Side-chain replacements in an antibody Fv directed at a Deinococcus monooxygenase

The target is an antibiotic biosynthesis monooxygenase from Deinococcus: MVISLGYVTVPAEHHAQVSQMLSDLAARTRAEQGCLDYRVSHDLEVPGRFTLVETWNSVADMQTHLALPHIGPAVEALHALGARDLSVTAYEAGDPMTML

The starting binder is an antibody Fv: VH: QVQLQQSDAELVKPGASVKISCKASGYTFDSGIMHWVKQKPEQGLEWIGYIFASSDDTKYNEKFKGKATLTADKSSSTAYMQLNSLTSEDSAVYFCKMWFHEYWGQGTTLTVSS VL: DIVMTQSQKFMSTSLGNRVSVTCKASQNIGLGVAWFQQKPGQSPKTLIYSASVRYSGVPDRFTGSGSGTDFTLTINNVQSEDLAEYFCQQLHTYPTTFGGGTKLEIK

Predicted starting complex, target first:
Amino acid sequence: MVISLGYVTVPAEHHAQVSQMLSDLAARTRAEQGCLDYRVSHDLEVPGRFTLVETWNSVADMQTHLALPHIGPAVEALHALGARDLSVTAYEAGDPMTML
Amino acid sequence: QVQLQQSDAELVKPGASVKISCKASGYTFDSGIMHWVKQKPEQGLEWIGYIFASSDDTKYNEKFKGKATLTADKSSSTAYMQLNSLTSEDSAVYFCKMWFHEYWGQGTTLTVSS
Amino acid sequence: DIVMTQSQKFMSTSLGNRVSVTCKASQNIGLGVAWFQQKPGQSPKTLIYSASVRYSGVPDRFTGSGSGTDFTLTINNVQSEDLAEYFCQQLHTYPTTFGGGTKLEIK
Repeated sequence: MVISLGYVTVPAEHHAQVSQMLSDLAARTRAEQGCLDYRVSHDLEVPGRFTLVETWNSVADMQTHLALPHIGPAVEALHALGARDLSVTAYEAGDPMTML
Repeated sequence: QVQLQQSDAELVKPGASVKISCKASGYTFDSGIMHWVKQKPEQGLEWIGYIFASSDDTKYNEKFKGKATLTADKSSSTAYMQLNSLTSEDSAVYFCKMWFHEYWGQGTTLTVSS
Repeated sequence: DIVMTQSQKFMSTSLGNRVSVTCKASQNIGLGVAWFQQKPGQSPKTLIYSASVRYSGVPDRFTGSGSGTDFTLTINNVQSEDLAEYFCQQLHTYPTTFGGGTKLEIK
């Protein structure tokens, strides 16, 4: 199992548009092979910062997703809208443990 | 500044093989996806395939399976495309292109001549 | 495979005019089109992706429009440096495919 954390910050004038873009991307991505979950949230402390929390069956499934032909254009659209601090980091994860 | 530097033009005979290189500089090669594109004046542009530099995972256009083989060398930040069993139909300019960024190599001209 | 058709192979115009380059997909590809400029002896340069989003550094006079199957690149106030060939590409489904190109000549 793979857990991925993504971050992106955009200017205030683009918050609504980027929220919609990322919401649509998340919905499409949750239907993909090996995507276990894909969630986008606003950061409570940094205006315009989004956090992406992704769970994938495997690194291979995540790499297949990243190579889909619409993903490159989506990344470039974020840059055109003033995105900064864009990063995505994946971690190999063991079995889930219930803590609450 | 990201740059993609491709190997020099090649003049080869039918039936030979060639290996075209694409060296990335000014960018983290391991996080990239390298695409390859063929350009002929009469047939235009054709997508050949990609390689995921971090995992060596590849995808090919069915038209180029068996013709093209994509590899990558992380230590030199270089992607390679080998073309086998060359014919005059393989004469073209070949481009590499980095995915997630819009960087193109300068092109490598391949001439297959008897 | 999705066929991208650019029906105009050649176009001729004058400085300051508006031109439109068209591209038709053989099936619905949503907004999944990019546009490229290629000058003689050079590699392609990206102008537009996702049908209408300009790539960084592309002048405002380049605009993209359309969805589904019919797409247009419009060049307003044509400049001498716009002498090039223009290609569309679908980025909806692998294998990604290109239009045949439109050569713009400036008088």

The site is largely helical, comprising Gln17, Met21, Arg28 and much of the stretch from Gln63 to Leu81, where Leu68 and Pro69 form a loop. Binder residues carry H: or L: for the heavy or light chain, target residues have no prefix, and numbering is sequential along each chain. All structures and binding effects are computed, not measured.

1. The replacement L:Tyr94→Phe alters a CDR-L3 residue that hydrogen-bonds to the Ala67 backbone and lies against Ala67, Leu68 and Pro69. Predicted binding worsens sharply. The candidate cannot be placed reliably on the target, suggesting that the missing hydroxyl anchors this loop.

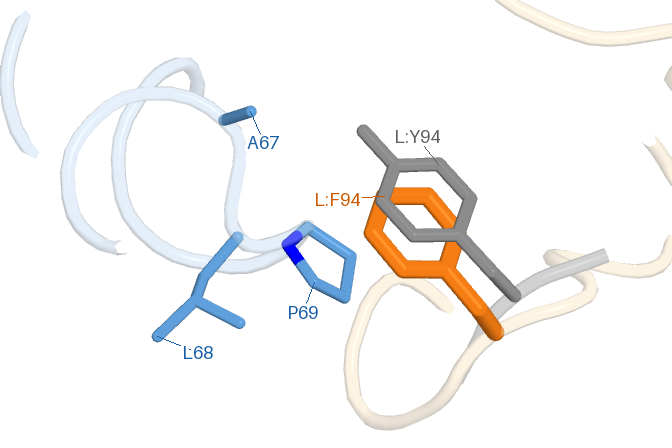
L:Tyr94→Phe is shown beside Ala67, Leu68 and Pro69, with the old side chain gray, the new one orange and target residues blue. Each close-up shows one of several predicted models, with close polar atoms joined by dashes; the text counts only contacts that most of the models share.

2. H:Ile33→Arg and L:Leu91→Arg change a CDR-H1 contact with Ala67 and a CDR-L3 contact with Pro69 and Pro73. Modelled association is strongly disfavored relative to the starting design. No dependable pose emerges. Long, charged side chains probably suit these nonpolar surfaces poorly, though neither replacement is tested alone.

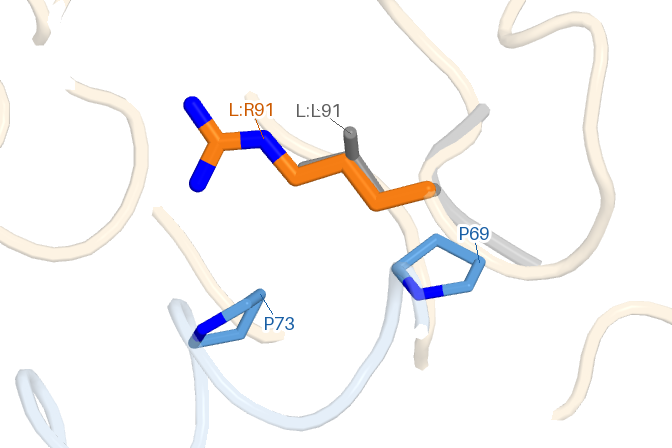
L:Leu91→Arg appears near Pro69 and Pro73, with the candidate superimposed on the earlier pose.

3. L:Tyr94→Leu puts a branched aliphatic group in place of the phenol that meets Ala67, Leu68 and Pro69. The predicted trend in binding is steeply downward. Placement is again uncertain, and leucine, like phenylalanine, has no side-chain donor to offer Ala67.

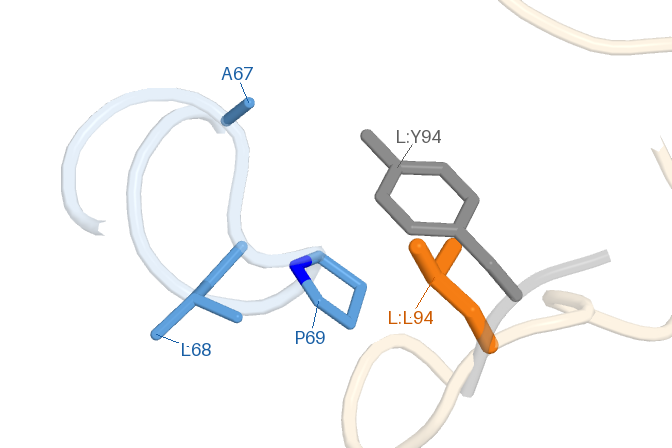
L:Tyr94→Leu is shown with Ala67, Leu68 and Pro69.

4. L:Ser50→Met in CDR-L2 and L:Thr96→Phe in CDR-L3 enlarge residues that graze Pro73 and Pro69, respectively. This candidate is expected to bind less well than the starting design. Crowding near the prolines is possible, but there is no trustworthy pose to confirm it.

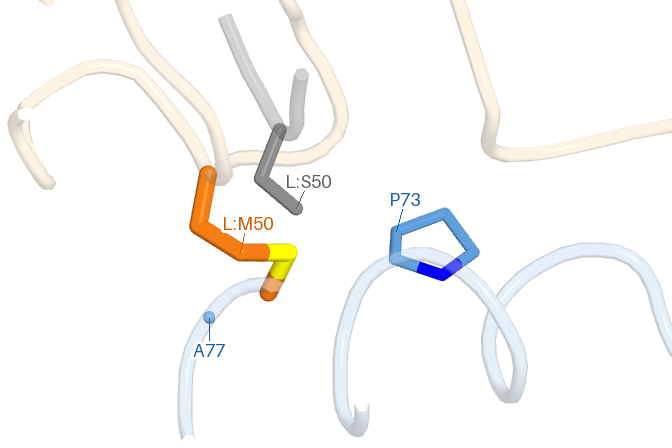
L:Ser50→Met is drawn beside Pro73 and Ala77.

5. L:Gly32→Asp changes a CDR-L1 position without a lasting contact, while L:Leu91→Asn changes one resting on Pro69 and Pro73. Predicted binding improves greatly, and both are carried forward. L:Asp32 forms a salt bridge with Arg28, and L:Asn91 retains the proline contacts while adding a hydrogen bond between its backbone and that of His70. Either polar interaction could contribute to the gain.

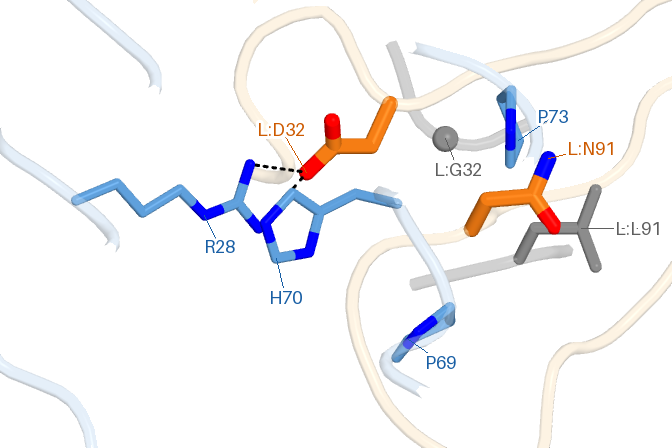
L:Leu91→Asn and L:Gly32→Asp appear with Arg28, Pro69, His70 and Pro73.

6. H:Glu102→Asp shortens a CDR-H3 acid that skims Glu76, and L:Val53→Ile enlarges a CDR-L2 contact with Ala77 and Leu81. Modelled association is favored over the best design so far, and both are kept. L:Ile53 additionally reaches Met21, plausibly filling this hydrophobic patch better, although H:Asp102 sits near the like charge of Glu76. Hydrogen bonds also appear from H:Trp99 to the Leu66 backbone and from the H:Phe100 backbone to Glu76, so credit cannot be apportioned.

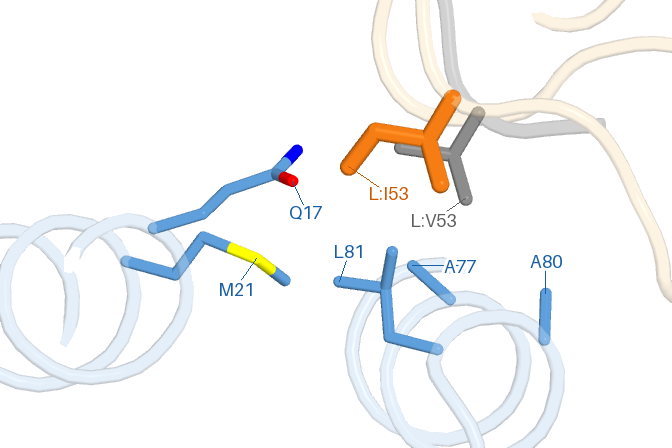
L:Val53→Ile is shown near Met21, Ala77 and Leu81.

7. L:Tyr49→Leu alters a framework residue that touches Pro73, Glu76 and Ala77 and hydrogen-bonds to Glu76; L:Ile53→Tyr alters the contact with Met21, Ala77 and Leu81. Predicted binding shows no clear shift, and neither is adopted. Both positions keep their packing, and L:Tyr53 reaches Gln17, perhaps offsetting the loss of hydrogen bonds to Glu76 from L:Tyr49 and H:Phe100.

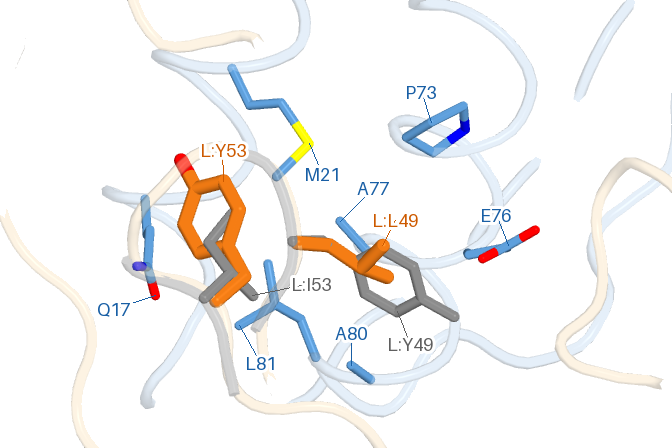
L:Ile53→Tyr and L:Tyr49→Leu appear with Gln17, Met21, Pro73, Glu76, Ala77 and Leu81.

8. H:Asp102→Arg reverses the charge beside Glu76, while L:Tyr94→Leu removes the ring lying along Ala67, Leu68 and Pro69. The candidate is computed to be a much poorer binder than the best design so far. H:Arg102 scarcely meets Glu76, L:Leu94 retains only Pro69, and H:Trp99 loses its bond to Leu66. Given candidate 3, losing the tyrosine probably suffices to explain this.

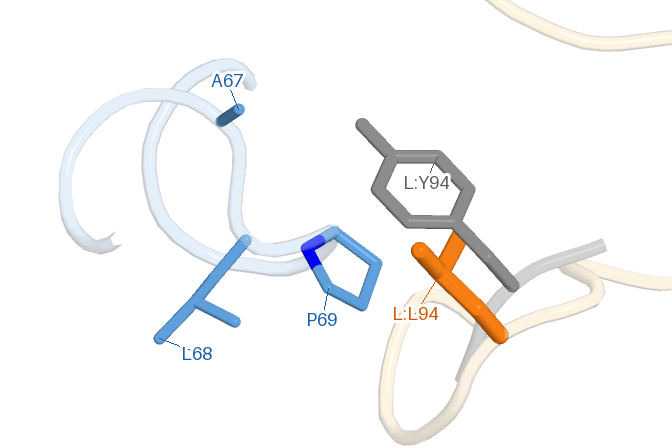
L:Tyr94→Leu is drawn against Ala67, Leu68 and Pro69.

9. H:Phe52→Trp enlarges a CDR-H2 ring on Gln63 and Leu66, and L:Asn91→Arg changes a neighbor of His70 and Pro73. Predicted binding worsens. Those contacts persist, and L:Arg91 even forms a salt bridge with Glu76, but Glu76 loses its hydrogen bonds to H:Phe100 and L:Tyr49. The new charge pair may displace existing partners.

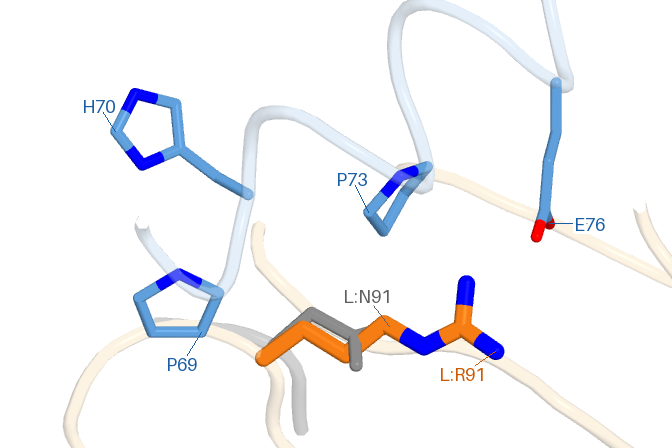
L:Asn91→Arg is shown with Pro69, His70, Pro73 and Glu76.

10. H:Tyr50→Ile and L:Ile53→Ala shrink the CDR-H2 residue on Ala67 and the CDR-L2 residue on Met21, Ala77 and Leu81. Modelled association is disfavored relative to the best design so far. Neither new residue maintains contact, and H:Ile33 also leaves Ala67. The lost packing apparently outweighs new contacts from L:Tyr55 to Glu76 and Ala77.

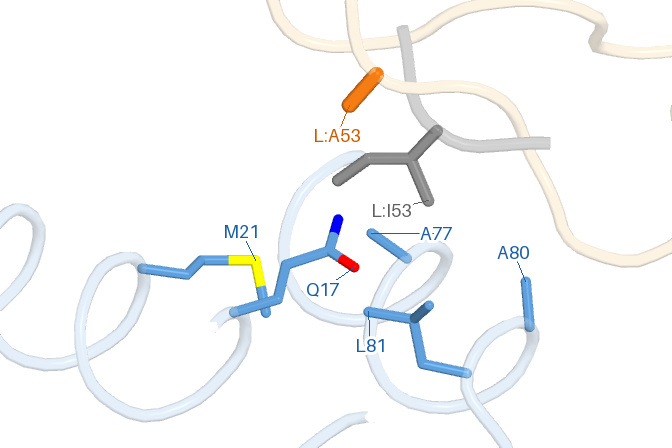
L:Ile53→Ala appears near Met21, Ala77 and Leu81.

11. H:Asp102→Gln neutralizes the acid near Glu76, and L:Tyr94→His puts a smaller ring at the contact with Ala67, Leu68 and Pro69. The predicted direction of binding is downward. H:Gln102 only brushes Glu76, while L:His94 preserves the Ala67 hydrogen bond but packs against Pro69 alone. That bond may be insufficient without tyrosine's broader packing, although the paired replacement clouds the inference.

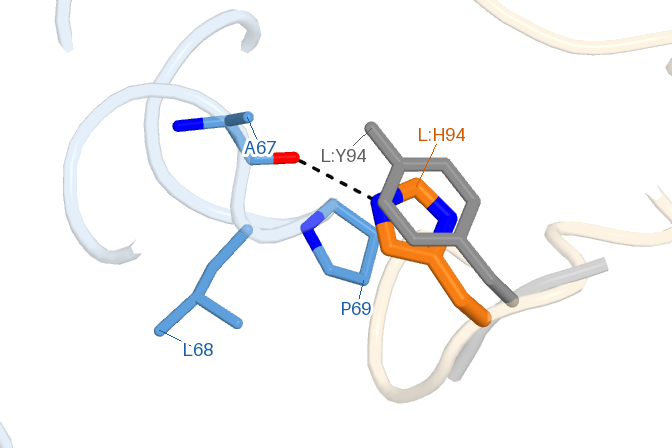
L:Tyr94→His is shown beside Ala67, Leu68 and Pro69.

12. L:His92→Met replaces a CDR-L3 residue hydrogen-bonded to Arg28. The candidate is expected to bind about as well as the best design so far, which stands. Methionine makes only glancing contact with Arg28 and Pro69, so the bond seems dispensable.

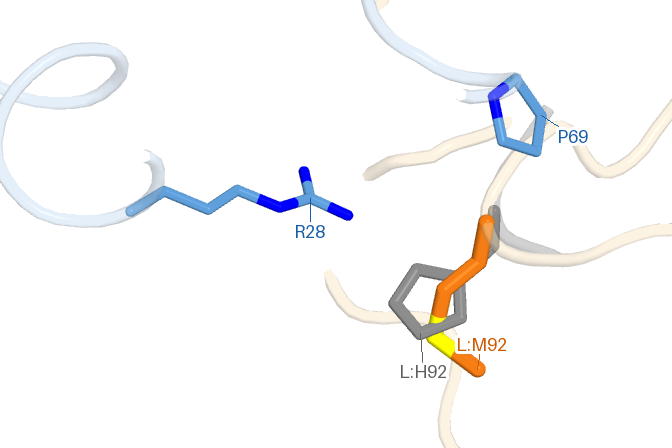
L:His92→Met is drawn with Arg28 and Pro69.

13. H:Trp99→His reduces a CDR-H3 ring that hydrogen-bonds to the Leu66 backbone and covers Pro69, Gly72 and Pro73. Predicted binding improves, and the replacement is retained. Histidine bonds to the backbones of both Leu66 and Gly72 and rests against Ala67 and Gly72. A compact ring with two polar nitrogens probably suits this accessible main chain better.

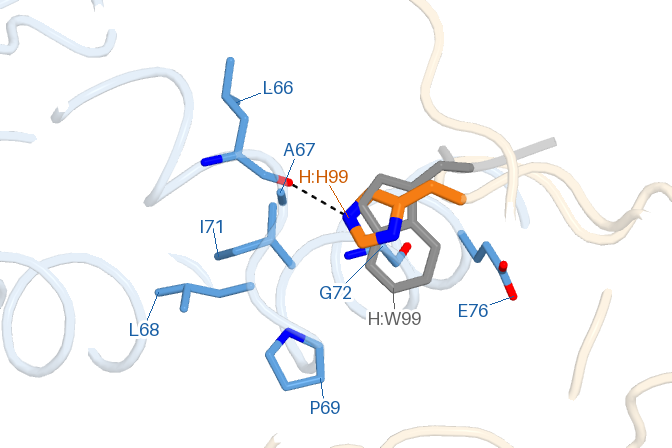
H:Trp99→His appears with Leu66, Ala67, Pro69 and Gly72.

14. H:Tyr50→His changes a contact with Ala67, and H:His99→Gln changes the ring bonded to Leu66 and Gly72. Modelled association is less favorable than for the best design so far. H:His50 hardly reaches Ala67, H:Gln99 keeps the Leu66 bond but not the Gly72 bond, and a salt bridge from H:Lys97 to Glu76 disappears. Any of these losses may matter.

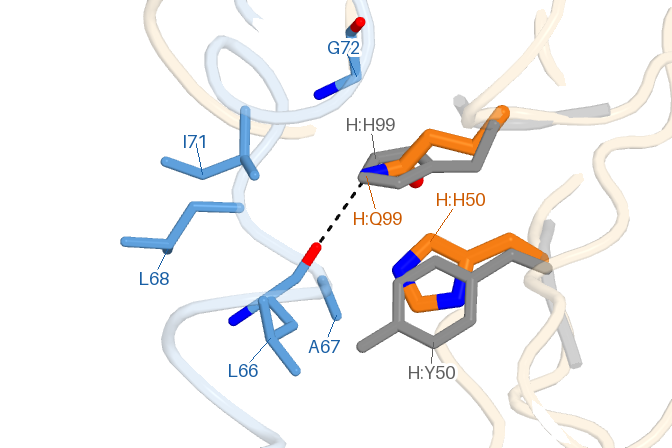
H:His99→Gln and H:Tyr50→His are shown near Leu66, Ala67 and Gly72.

15. H:His99→Gln, at the contact with Leu66, Ala67 and Gly72, now accompanies H:Phe52→Trp, at Gln63 and Leu66. Predicted binding moves downward. Tryptophan gains no new partners, and glutamine again lacks the Gly72 bond. This hints that histidine fits better, but H:Trp52 also occurs in candidate 9 and may share responsibility.

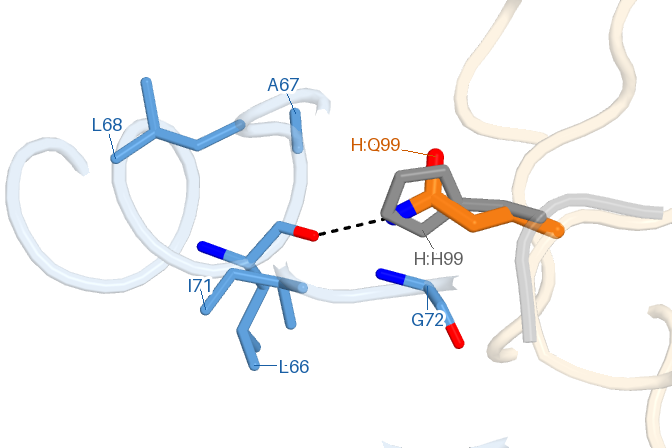
H:His99→Gln is drawn beside Leu66, Ala67 and Gly72.

16. L:Tyr55→Lys changes a CDR-L2 residue in marginal contact with Ala80. The candidate is predicted to bind better than the best design so far and takes its place. Lysine remains just as peripheral, so its own contacts do not explain the gain. Elsewhere, H:Phe100 shifts from Leu66 to Ile71 and Gly72, and Glu76 gains a hydrogen bond from the H:His101 backbone while losing its salt bridge with H:Lys97.

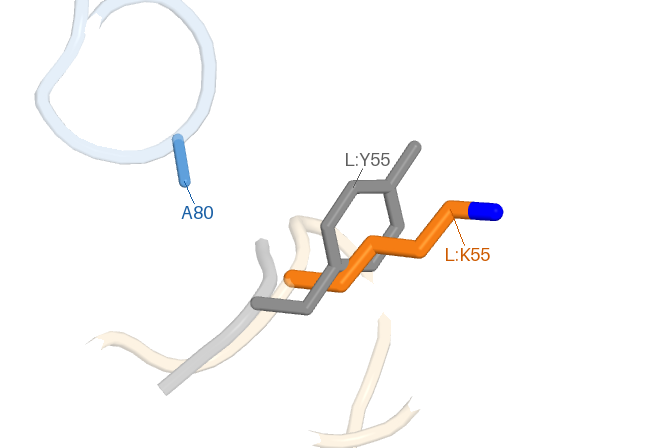
L:Tyr55→Lys is shown near Ala80.

17. L:Asn91→Ser shortens the residue meeting Pro69, His70 and Pro73, while L:His92→Tyr replaces a hydrogen-bond partner of Arg28. Predicted binding holds roughly level, and neither is adopted. L:Ser91 loses Pro73 but keeps Pro69 and the main-chain bond to His70, and L:Tyr92 leans against Arg28, apparently an even exchange.

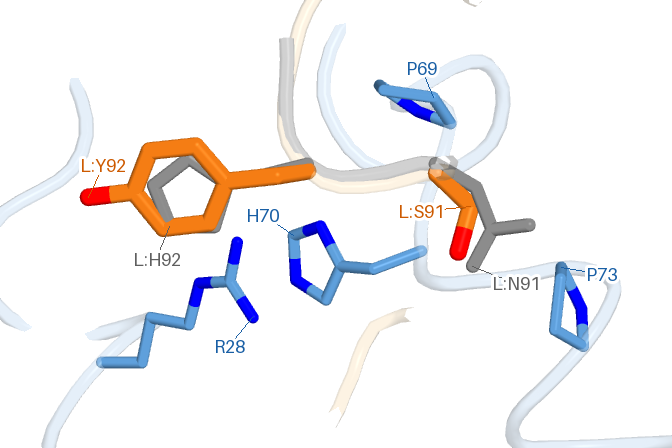
L:Asn91→Ser and L:His92→Tyr appear with Arg28, Pro69, His70 and Pro73.

The best design overall is candidate 16: VH: QVQLQQSDAELVKPGASVKISCKASGYTFDSGIMHWVKQKPEQGLEWIGYIFASSDDTKYNEKFKGKATLTADKSSSTAYMQLNSLTSEDSAVYFCKMHFHDYWGQGTTLTVSS VL: DIVMTQSQKFMSTSLGNRVSVTCKASQNIGLDVAWFQQKPGQSPKTLIYSASIRKSGVPDRFTGSGSGTDFTLTINNVQSEDLAEYFCQQNHTYPTTFGGGTKLEIK

It carries H:Trp99→His, H:Glu102→Asp, L:Gly32→Asp, L:Val53→Ile, L:Tyr55→Lys and L:Leu91→Asn. Its interface is modelled with confidence, and its predicted binding is far better than that of the starting design.

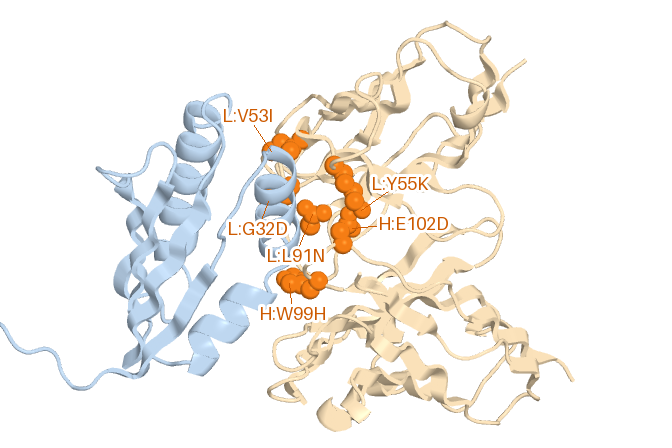
The final complex shows the target in pale blue and the binder in pale orange, with side chains that differ from the start as orange spheres.

Against this target, the predictions favor hydrogen bonds to the main chain, surrounded by close nonpolar packing. The clearest preferences are L:Tyr94, which both bonds to Ala67 and covers the adjoining loop, and a compact polar ring at H:His99. Paired replacements support L:Asp32 opposite Arg28, a small polar residue such as L:Asn91 by His70, and a side chain as large as L:Ile53 on Met21, Ala77 and Leu81. H:Ile33, H:Tyr50, H:Phe52, H:Phe100 and L:Tyr49 supply further packing. L:Lys55 is favored for unclear reasons, whereas L:His92 tolerates change.

The predictions disfavor every tested substitute for L:Tyr94. With less certainty about individual residues, they also argue against arginine in place of H:Ile33 or L:Asn91, added bulk at L:Ser50 and L:Thr96, trimming H:Tyr50 and L:Ile53, H:Phe52→Trp and H:His99→Gln. Charge complementarity alone is an unreliable guide, since neither modelled pose that brings an arginine to Glu76 improves predicted binding.